Side-chain substitutions in an antibody Fv against an Oleiphilus thiosulfate sulfurtransferase

The site on this thiosulfate sulfurtransferase, from an unclassified Oleiphilus, mixes hydrophobic side chains with polar ones and exposed backbone. A binder must cover the nonpolar surface while replacing the hydrogen bonds that polar groups otherwise make with water. All structures and binding effects described here are inferred by computation, not observed.

Target sequence: MSYKCISVPQARSLMREKACSLVDIRDPASFASVNIEGSVHISNDNVQQYLSDMDKEKPLIVVCYHGNSSQGAAEFFASQGCREVYSLDGGFVEWQQGD

Starting Fv: VH: QVQLVQSGAEVKKPGASVKVSCKASGYTFTSFLINWMRQAPGQGLEWMGWIRPENGETTYADKFQGRVTFTLDTSISTAYMELSRLRSDDTAVYYCARTSTNILEYDEAKWGQGTLVTVSS VL: DVVMTQSPLSLPVTLGQPASISCRSSQSLVNSNGMNMLHWYLQKPGQSPQLLIYLGSFWNWGVPDRFSGSGSGTDFTLKISRVEAEDVGVYYCMQSVQLPLTFGQGTKLEIK

Predicted complex (target, then binder):
């Protein structure tokens, strides 16, 4: 089980083609201030509930600030049975620039 | 940018107390844990505990329980570590470090520059 | 407490040669979510520690790809494929699987 890295343009294209799950692992205040529309804030407090509720067959895109820590989180989700998992290169910072 | 700026070096006598400040900037102070570590000269790193700035909740390593106190002034985004009944083996560089409360997020770990506390008679 | 044991404690290396640092824990560092809660720090001379590798194998922001982390459970390795002068310092492993957070003794990397 493994994840892939995906660029912002590739993620936008994927989201146009398929229904995707989006998770954001940034701190709560940053997430509350601004986030990618449709994303869910995930922490160690809710990750097990999210895993039990989610559709593991949908593509999952994992977002952090810059695309580094989202790689570890993406690996975790893949190990938990998520079939198609991506880490967003450049993170939320790069996503926001391409609005 | 995220910065943690600590107070300057201190020289103390055995039995005294020291209070080290750690001023945070460039992020939402209440959204991250503040950890305290120390490093004796020529030695490794030792975790002293953490404080949650959102609610003031503290956890102290057992070794320091009863001698260390963490406090906050959220109005100036500043954390404090006070160590009492100082001994010569408390001579160390003391660090504050910000870590995410979300263990899935590590690219936001930042450390202060360190504060040398020297305990000598 | 989780005891973290590093080897070697002193590591003289010729510039351009590989280096390898071992970290062993007294118990598994795998948390309830299946993650290796093991992190590598570098403390360069006169500086604060900086995070290199988190969760055993993932690079922190800006870390050169000549650094790599591997291992699982209780045995972890940090490798430098070609040592550069800027890699001098003390390397620490740290576990975050349980409190208190604990560090290895450190490995001092020096250029011969």
């Amino acid at each position: 089980m493994s994840y892939k890295c995906i660029s912002v343009p590739q993620a936008r294209s994927l989201m146009r083609e398929k229904a995707c799950s989006l998770v954001d692992i940034r701190d709560p205040a940053s997430f509350a201030s601004v986030n990618i529309e449709g994303s869910v804030h995930i922490s160690n407090d809710n990750v097990q509930q999210y895993l039990s509720d989610m559709d593991k067959e949908k593509p999952l895109i994992v977002v952090c600030y810059h695309g580094n820590s989202s790689q570890g989180a993406a690996e975790f989700f893949a190990s938990q049975g998520c079939r198609e998992v991506y880490s967003l290169d450049g993170g939320f910072v790069e996503w926001q620039q391409g609005d | 940018q995220v910065q943690l700026v600590q107070s300057g070096a201190e020289v103390k006598k055995p039995g005294a107390s020291v209070k080290v400040s750690c001023k945070a900037s460039g992020y939402t102070f209440t959204s991250f844990l503040i950890n305290w570590m120390r490093q004796a000269p020529g030695q490794g790193l030792e975790w002293m505990g953490w404080i949650r700035p959102e609610n003031g909740e503290t956890t102290y390593a057992d070794k320091f329980q009863g001698r260390v106190t963490f406090t906050l002034d959220t109005s100036i985004s500043t954390a404090y570590m006070e160590l009492s009944r100082l001994r010569s083996d408390d001579t160390a560089v003391y660090y504050c470090a910000r870590t995410s409360t979300n263990i899935l997020e590590y690219d936001e770990a930042k450390w202060g520059q360190g504060t040398l506390v020297t305990v000598s008679s | 407490d989780v005891v973290m044991t590093q080897s070697p404690l002193s590591l003289p290396v010729t510039l351009g040669q590989p280096a390898s640092i071992s970290c062993r824990s007294s118990q598994s560092l795998v948390n309830s979510n299946g993650m290796n809660m093991l992190h590598w720090y570098l403390q360069k001379p006169g500086q604060s520690p900086q995070l290199l590798i988190y969760l055993g194998s993932f690079w922190n922001w800006g870390v050169p790809d000549r650094f790599s982390g591997s291992g699982s459970g209780t045995d972890f390795t940090l490798k430098i494929s070609r040592v550069e002068a800027e890699d001098v310092g003390v390397y620490y492993c740290m576990q975050s699987v349980q409190l208190p957070l604990t560090f290895g003794q450190g490995t001092k990397l020096e250029i011969k």

Residues are numbered sequentially along each chain, not by an antibody scheme. The starting Fv is the first running best.

The first mutant carries light N33S/W61Y. In CDR-L1, Asn33 hydrogen-bonds to target Gln48 and rests against Phe76, while Trp61 in CDR-L2 lies against target Asn68. The predicted result is a loss of binding relative to the running best. No reliable complex emerges. Both replacements are smaller and may cover less of the target, but their effects cannot be separated.

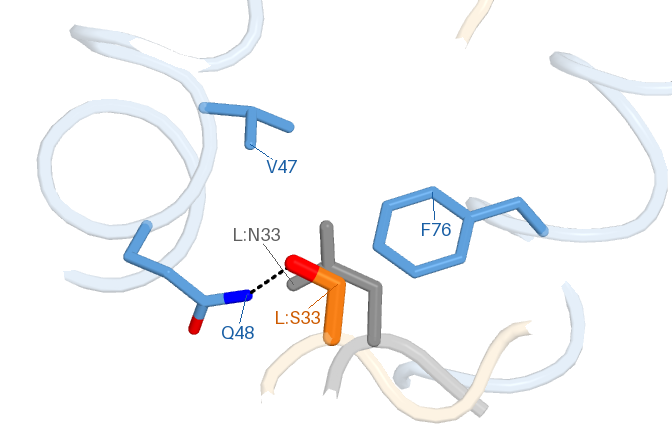
Light N33S near target Val47, Gln48 and Phe76, with the old side chain gray, the new one orange and target residues blue. Each close-up shows one of several predicted models, with close polar atoms joined by dashes; only those that persist from model to model count as bonds in the text.

Light Y54R replaces a framework tyrosine that lies against target Asn68 and Ser69 and hydrogen-bonds to their backbone. With this substitution, the modelled interaction is undermined. The mutant cannot be placed with confidence. A flexible, charged arginine may be a poor substitute for a flat ring with a fixed hydroxyl.

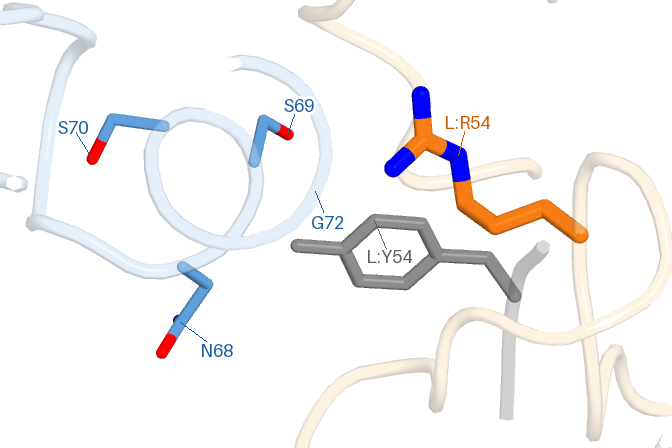
Light Y54R beside target Asn68, Ser69, Ser70 and Gly72.

Heavy F32Y/N102I alters CDR-H1 and CDR-H3. Phe32 contacts target Asp27, while Asn102 touches target Ser43 and hydrogen-bonds to the backbone of Ile25 and Ile42. For this mutant, association is predicted to be disfavored relative to the running best. Its binding geometry is uncertain. An isoleucine side chain cannot make the asparagine's hydrogen bonds, although the added tyrosine hydroxyl could also contribute.

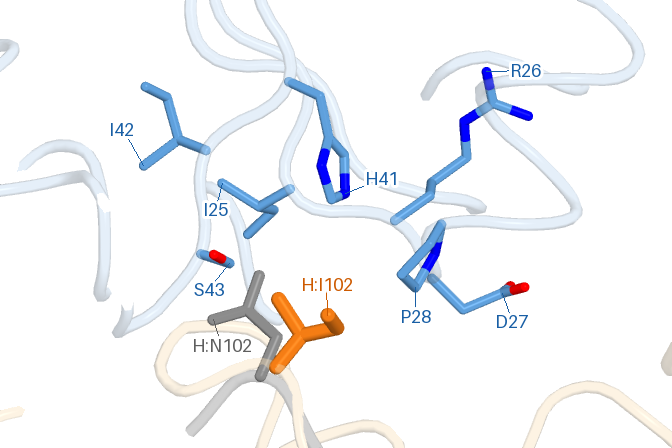
Heavy N102I near target Ile25, Ile42 and Ser43.

Light Y54S puts serine in place of the tyrosine lying along target Asn68 and Ser69. Relative to the running best, it is expected to bind worse. No dependable pose results. Serine keeps a hydroxyl but lacks the ring and its reach, so together with Y54R it suggests that tyrosine's shape matters.

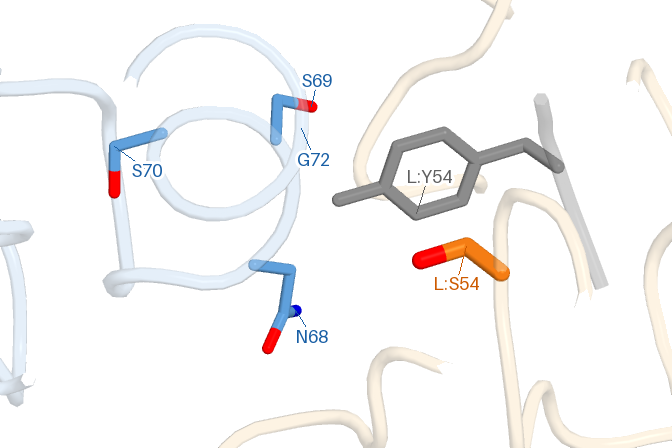
Light Y54S beside target Asn68, Ser69, Ser70 and Gly72.

Light N33L exchanges the amide that meets target Gln48 and Phe76 for a hydrocarbon of similar size. Modelling suggests that this greatly enhances recognition of the target. Leu33 gives up the hydrogen bond but touches both residues. Heavy Leu104 also gains contact with target Ala73 and Phe76, and the backbone of heavy Thr101 bonds to target Asn44. Better burial of the Phe76 ring probably outweighs the lost bond. This mutant becomes the running best.

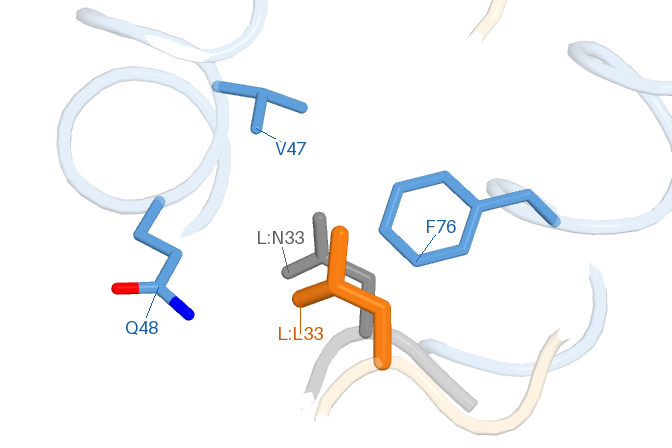
Light N33L among target Val47, Gln48 and Phe76.

Heavy D107E/E108S changes adjacent acids in CDR-H3. Asp107 contacts target Tyr65 and Ser69, hydrogen-bonding to Ser69 and the His66 backbone, while Glu108 touches and hydrogen-bonds to target His66. Predicted engagement with the target intensifies sharply. Glu107 bonds to the target backbone at His66, Gly67, Asn68 and Ser69 and reaches Cys64, whereas Ser108 only grazes Tyr65. The extra methylene plausibly seats the carboxylate deeper among the loop's backbone NH groups, though neither substitution is tested alone. Both are carried forward.

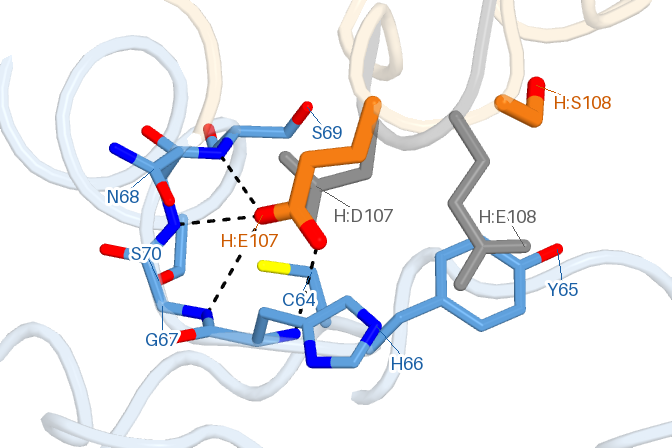
Heavy D107E/E108S along target Cys64 through Ser70.

Heavy E105V replaces a CDR-H3 glutamate that contacts target Ile25, Tyr65 and Ser69 and hydrogen-bonds to the last. Computed binding shows a large loss against the running best. The complex is not reliably defined. Short, branched valine cannot supply that bond and probably cannot span the same surface.

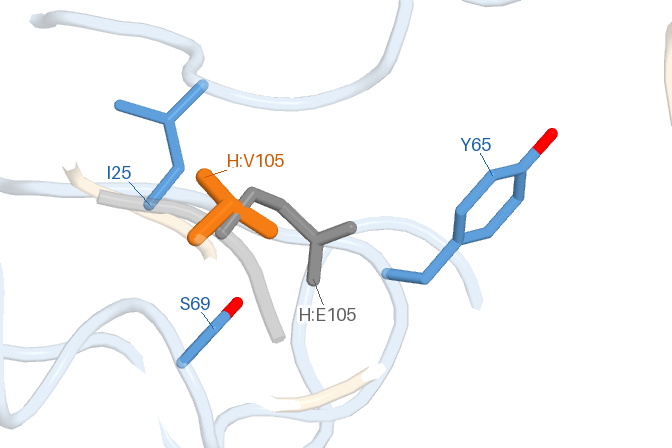
Heavy E105V near target Ile25, Tyr65 and Ser69.

Light L33Y introduces an aromatic ring where leucine meets target Gln48 and Phe76. The predicted strength of the interaction is essentially undisturbed. Tyr33 keeps both contacts and restores a hydrogen bond to Gln48, suggesting that nonpolar coverage counts for more here than that bond. The running best retains Leu33.

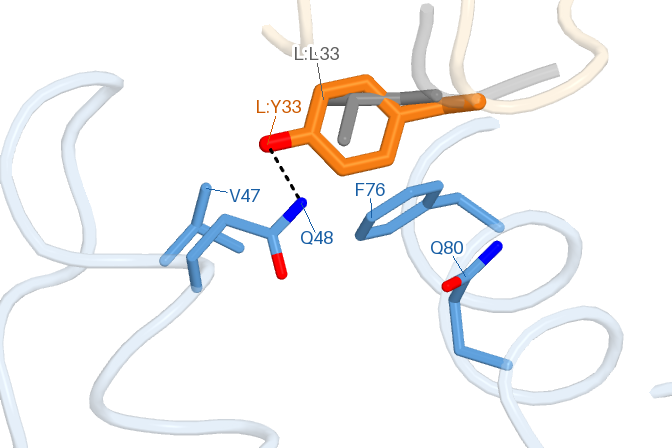
Light L33Y among target Val47, Gln48, Phe76 and Gln80.

Heavy E107V exchanges the glutamate bonded to the target backbone from His66 to Ser69. Modelled association is strongly disfavored relative to the running best. No trustworthy pose is obtained. Valine has no side-chain acceptor, so it would probably leave the loop's NH groups without partners.

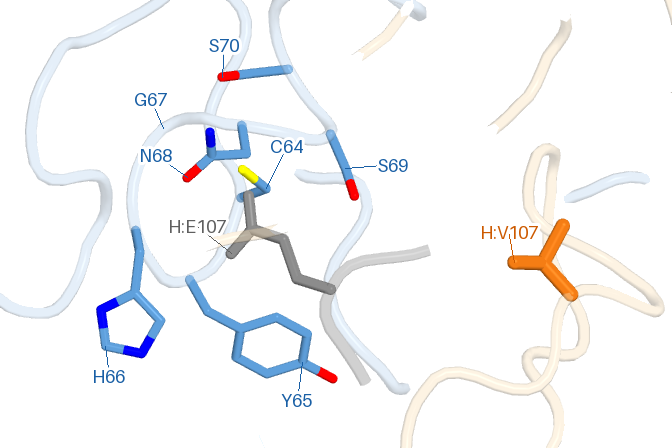
Heavy E107V laid onto the earlier design's pose, beside target Cys64 through Ser70.

Heavy I103H alters a CDR-H3 residue that leans on target Asn44 and bonds to it through its own backbone. The mutant is predicted to bind far worse than the running best. His103 keeps both interactions, but contacts disappear between heavy Glu105 and target Ser69 and between light Met35 and target Phe76, as does a bond from light Tyr54 to the target Gly72 backbone. The polar ring may shift how the Fv sits.

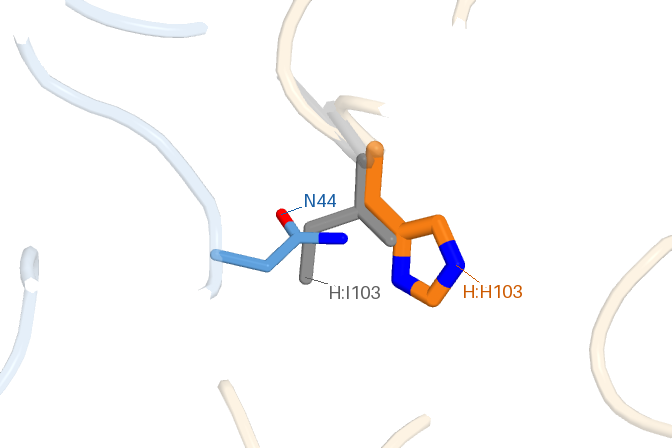
Heavy I103H beside target Asn44.

Heavy Y106H changes a CDR-H3 tyrosine whose only contact is a hydrogen bond from its backbone to target Ser69. Modelling suggests that this severely hinders recognition. The bond persists, but neighboring Glu107 loses contact with target Cys64 and its bonds to the Gly67 and Ser69 backbone. Direct contacts at position 106 do not explain the result, and the tyrosine may instead support the loop shape that positions Glu107.

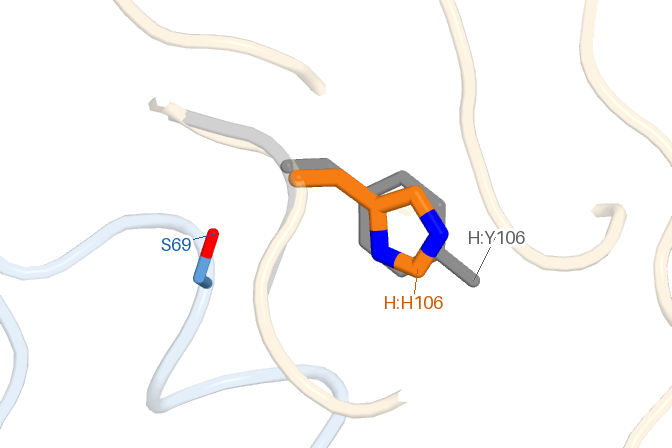
Heavy Y106H beside target Ser69.

Heavy I103S places a small polar residue where isoleucine rests on target Asn44. Computed engagement fades markedly. Ser103 keeps the backbone bond and trades packing for another hydrogen bond to Asn44, while light Tyr54 loses its hold on target Gly72. Taken with I103H, this suggests that isoleucine's nonpolar, branched shape helps seat the wider interface.

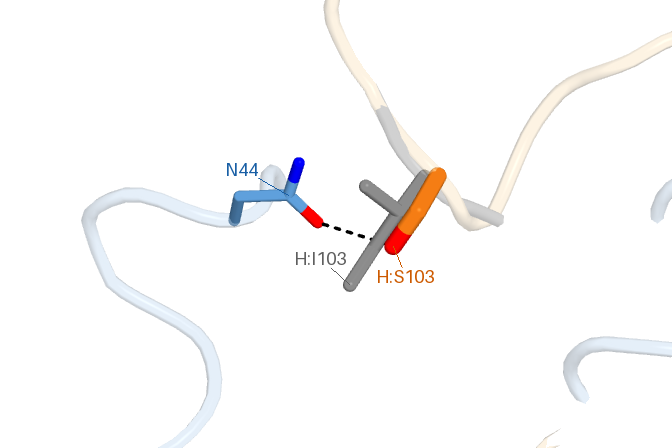
Heavy I103S beside target Asn44.

Heavy L104F enlarges the CDR-H3 residue touching target Ile25, Ala73 and Phe76. The result is a predicted gain in binding over the running best. Phe104 keeps these partners and adds target Ser43 and Val47. Nearby, heavy Thr101 loses its bond to target Asn44, and heavy Glu105 trades packing against target Ile25 and Ser69 for Cys64. The ring probably fills this largely hydrophobic patch more completely, and the substitution is carried forward.

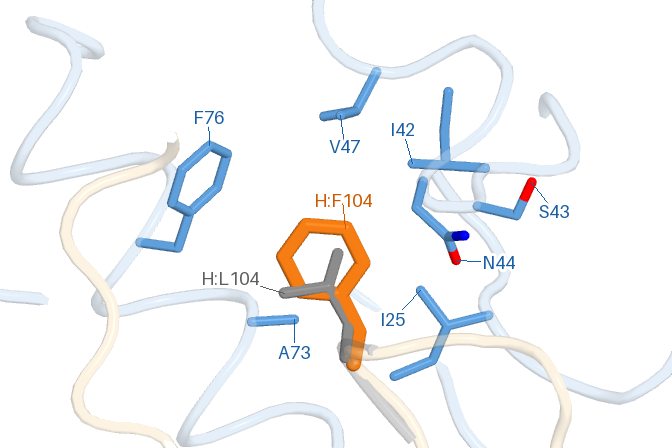
Heavy L104F among target Ile25, Ser43, Val47, Ala73 and Phe76.

Heavy F104V/S108M shrinks the residue on that patch and lengthens the serine that skims target Tyr65. With this pair, the modelled interaction is badly undermined. The mutant has no well-defined placement. Valine may leave the patch underfilled, methionine may crowd the target loop, or both.

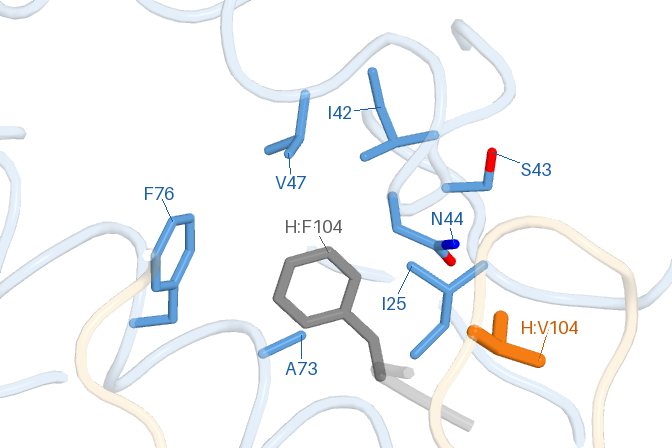
Heavy F104V laid onto the earlier design's pose, near target Ile25, Val47, Ala73 and Phe76.

Light L33W/M35K changes two CDR-L1 residues that touch target Phe76, with Leu33 also meeting target Gln48. Association is predicted to be disfavored relative to the running best. Trp33 contacts target Asn44, Val47 and Phe76, and Lys35 stays against Phe76 while forming a salt bridge with target Glu75. Heavy Phe104, however, loses target Ile25 and Ser43. The indole may displace it, or stripping water from lysine may cost more than the salt bridge returns, and the pair cannot distinguish these explanations.

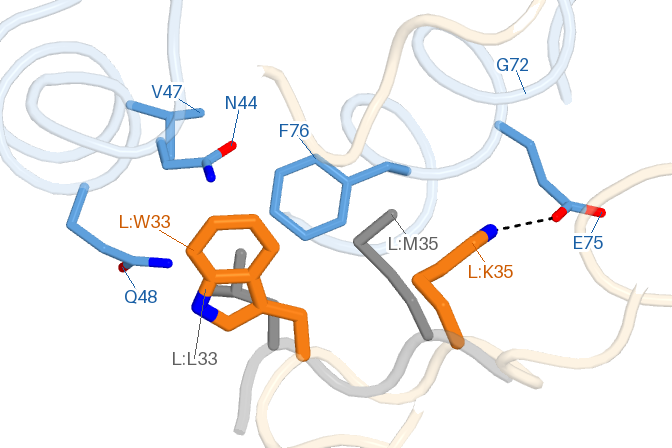
Light L33W/M35K near target Asn44, Val47, Gln48, Glu75 and Phe76.

The best design overall combines light N33L with heavy L104F/D107E/E108S. Its interface is modelled with confidence, and it is predicted to bind far better than the start.

Final Fv: VH: QVQLVQSGAEVKKPGASVKVSCKASGYTFTSFLINWMRQAPGQGLEWMGWIRPENGETTYADKFQGRVTFTLDTSISTAYMELSRLRSDDTAVYYCARTSTNIFEYESAKWGQGTLVTVSS VL: DVVMTQSPLSLPVTLGQPASISCRSSQSLVNSLGMNMLHWYLQKPGQSPQLLIYLGSFWNWGVPDRFSGSGSGTDFTLKISRVEAEDVGVYYCMQSVQLPLTFGQGTKLEIK

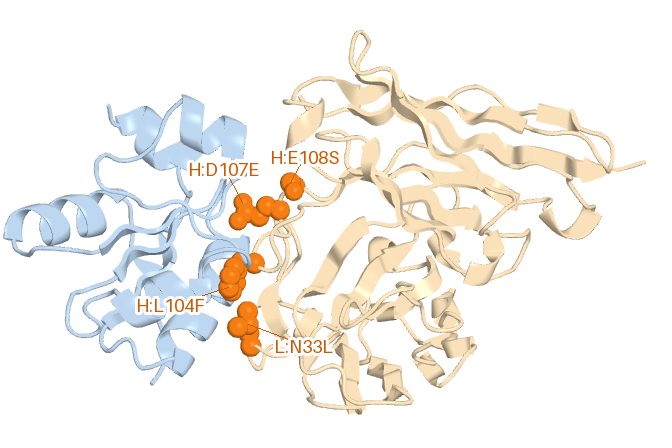
The final complex, with the target pale blue, the binder pale orange and side chains that differ from the start as orange spheres.

The predictions favor a binder that answers two kinds of surface. At the target's Cys64 to Ser69 segment, they favor a long-reaching carboxylate at heavy 107, accompanied by Glu105, Tyr106 and a small Ser108, with light Tyr54 supplying a ring and hydroxyl alongside. Around target Ile25, Val47, Ala73 and Phe76, they favor nonpolar coverage from phenylalanine at heavy 104 and leucine or tyrosine at light 33, with heavy Ile103 nearby against target Asn44. They disfavor valine in place of either glutamate, polar residues at heavy 103, histidine at heavy 106 and loss of the ring at light 54. An added hydrogen bond or salt bridge is best avoided when it comes at the expense of the surrounding packing.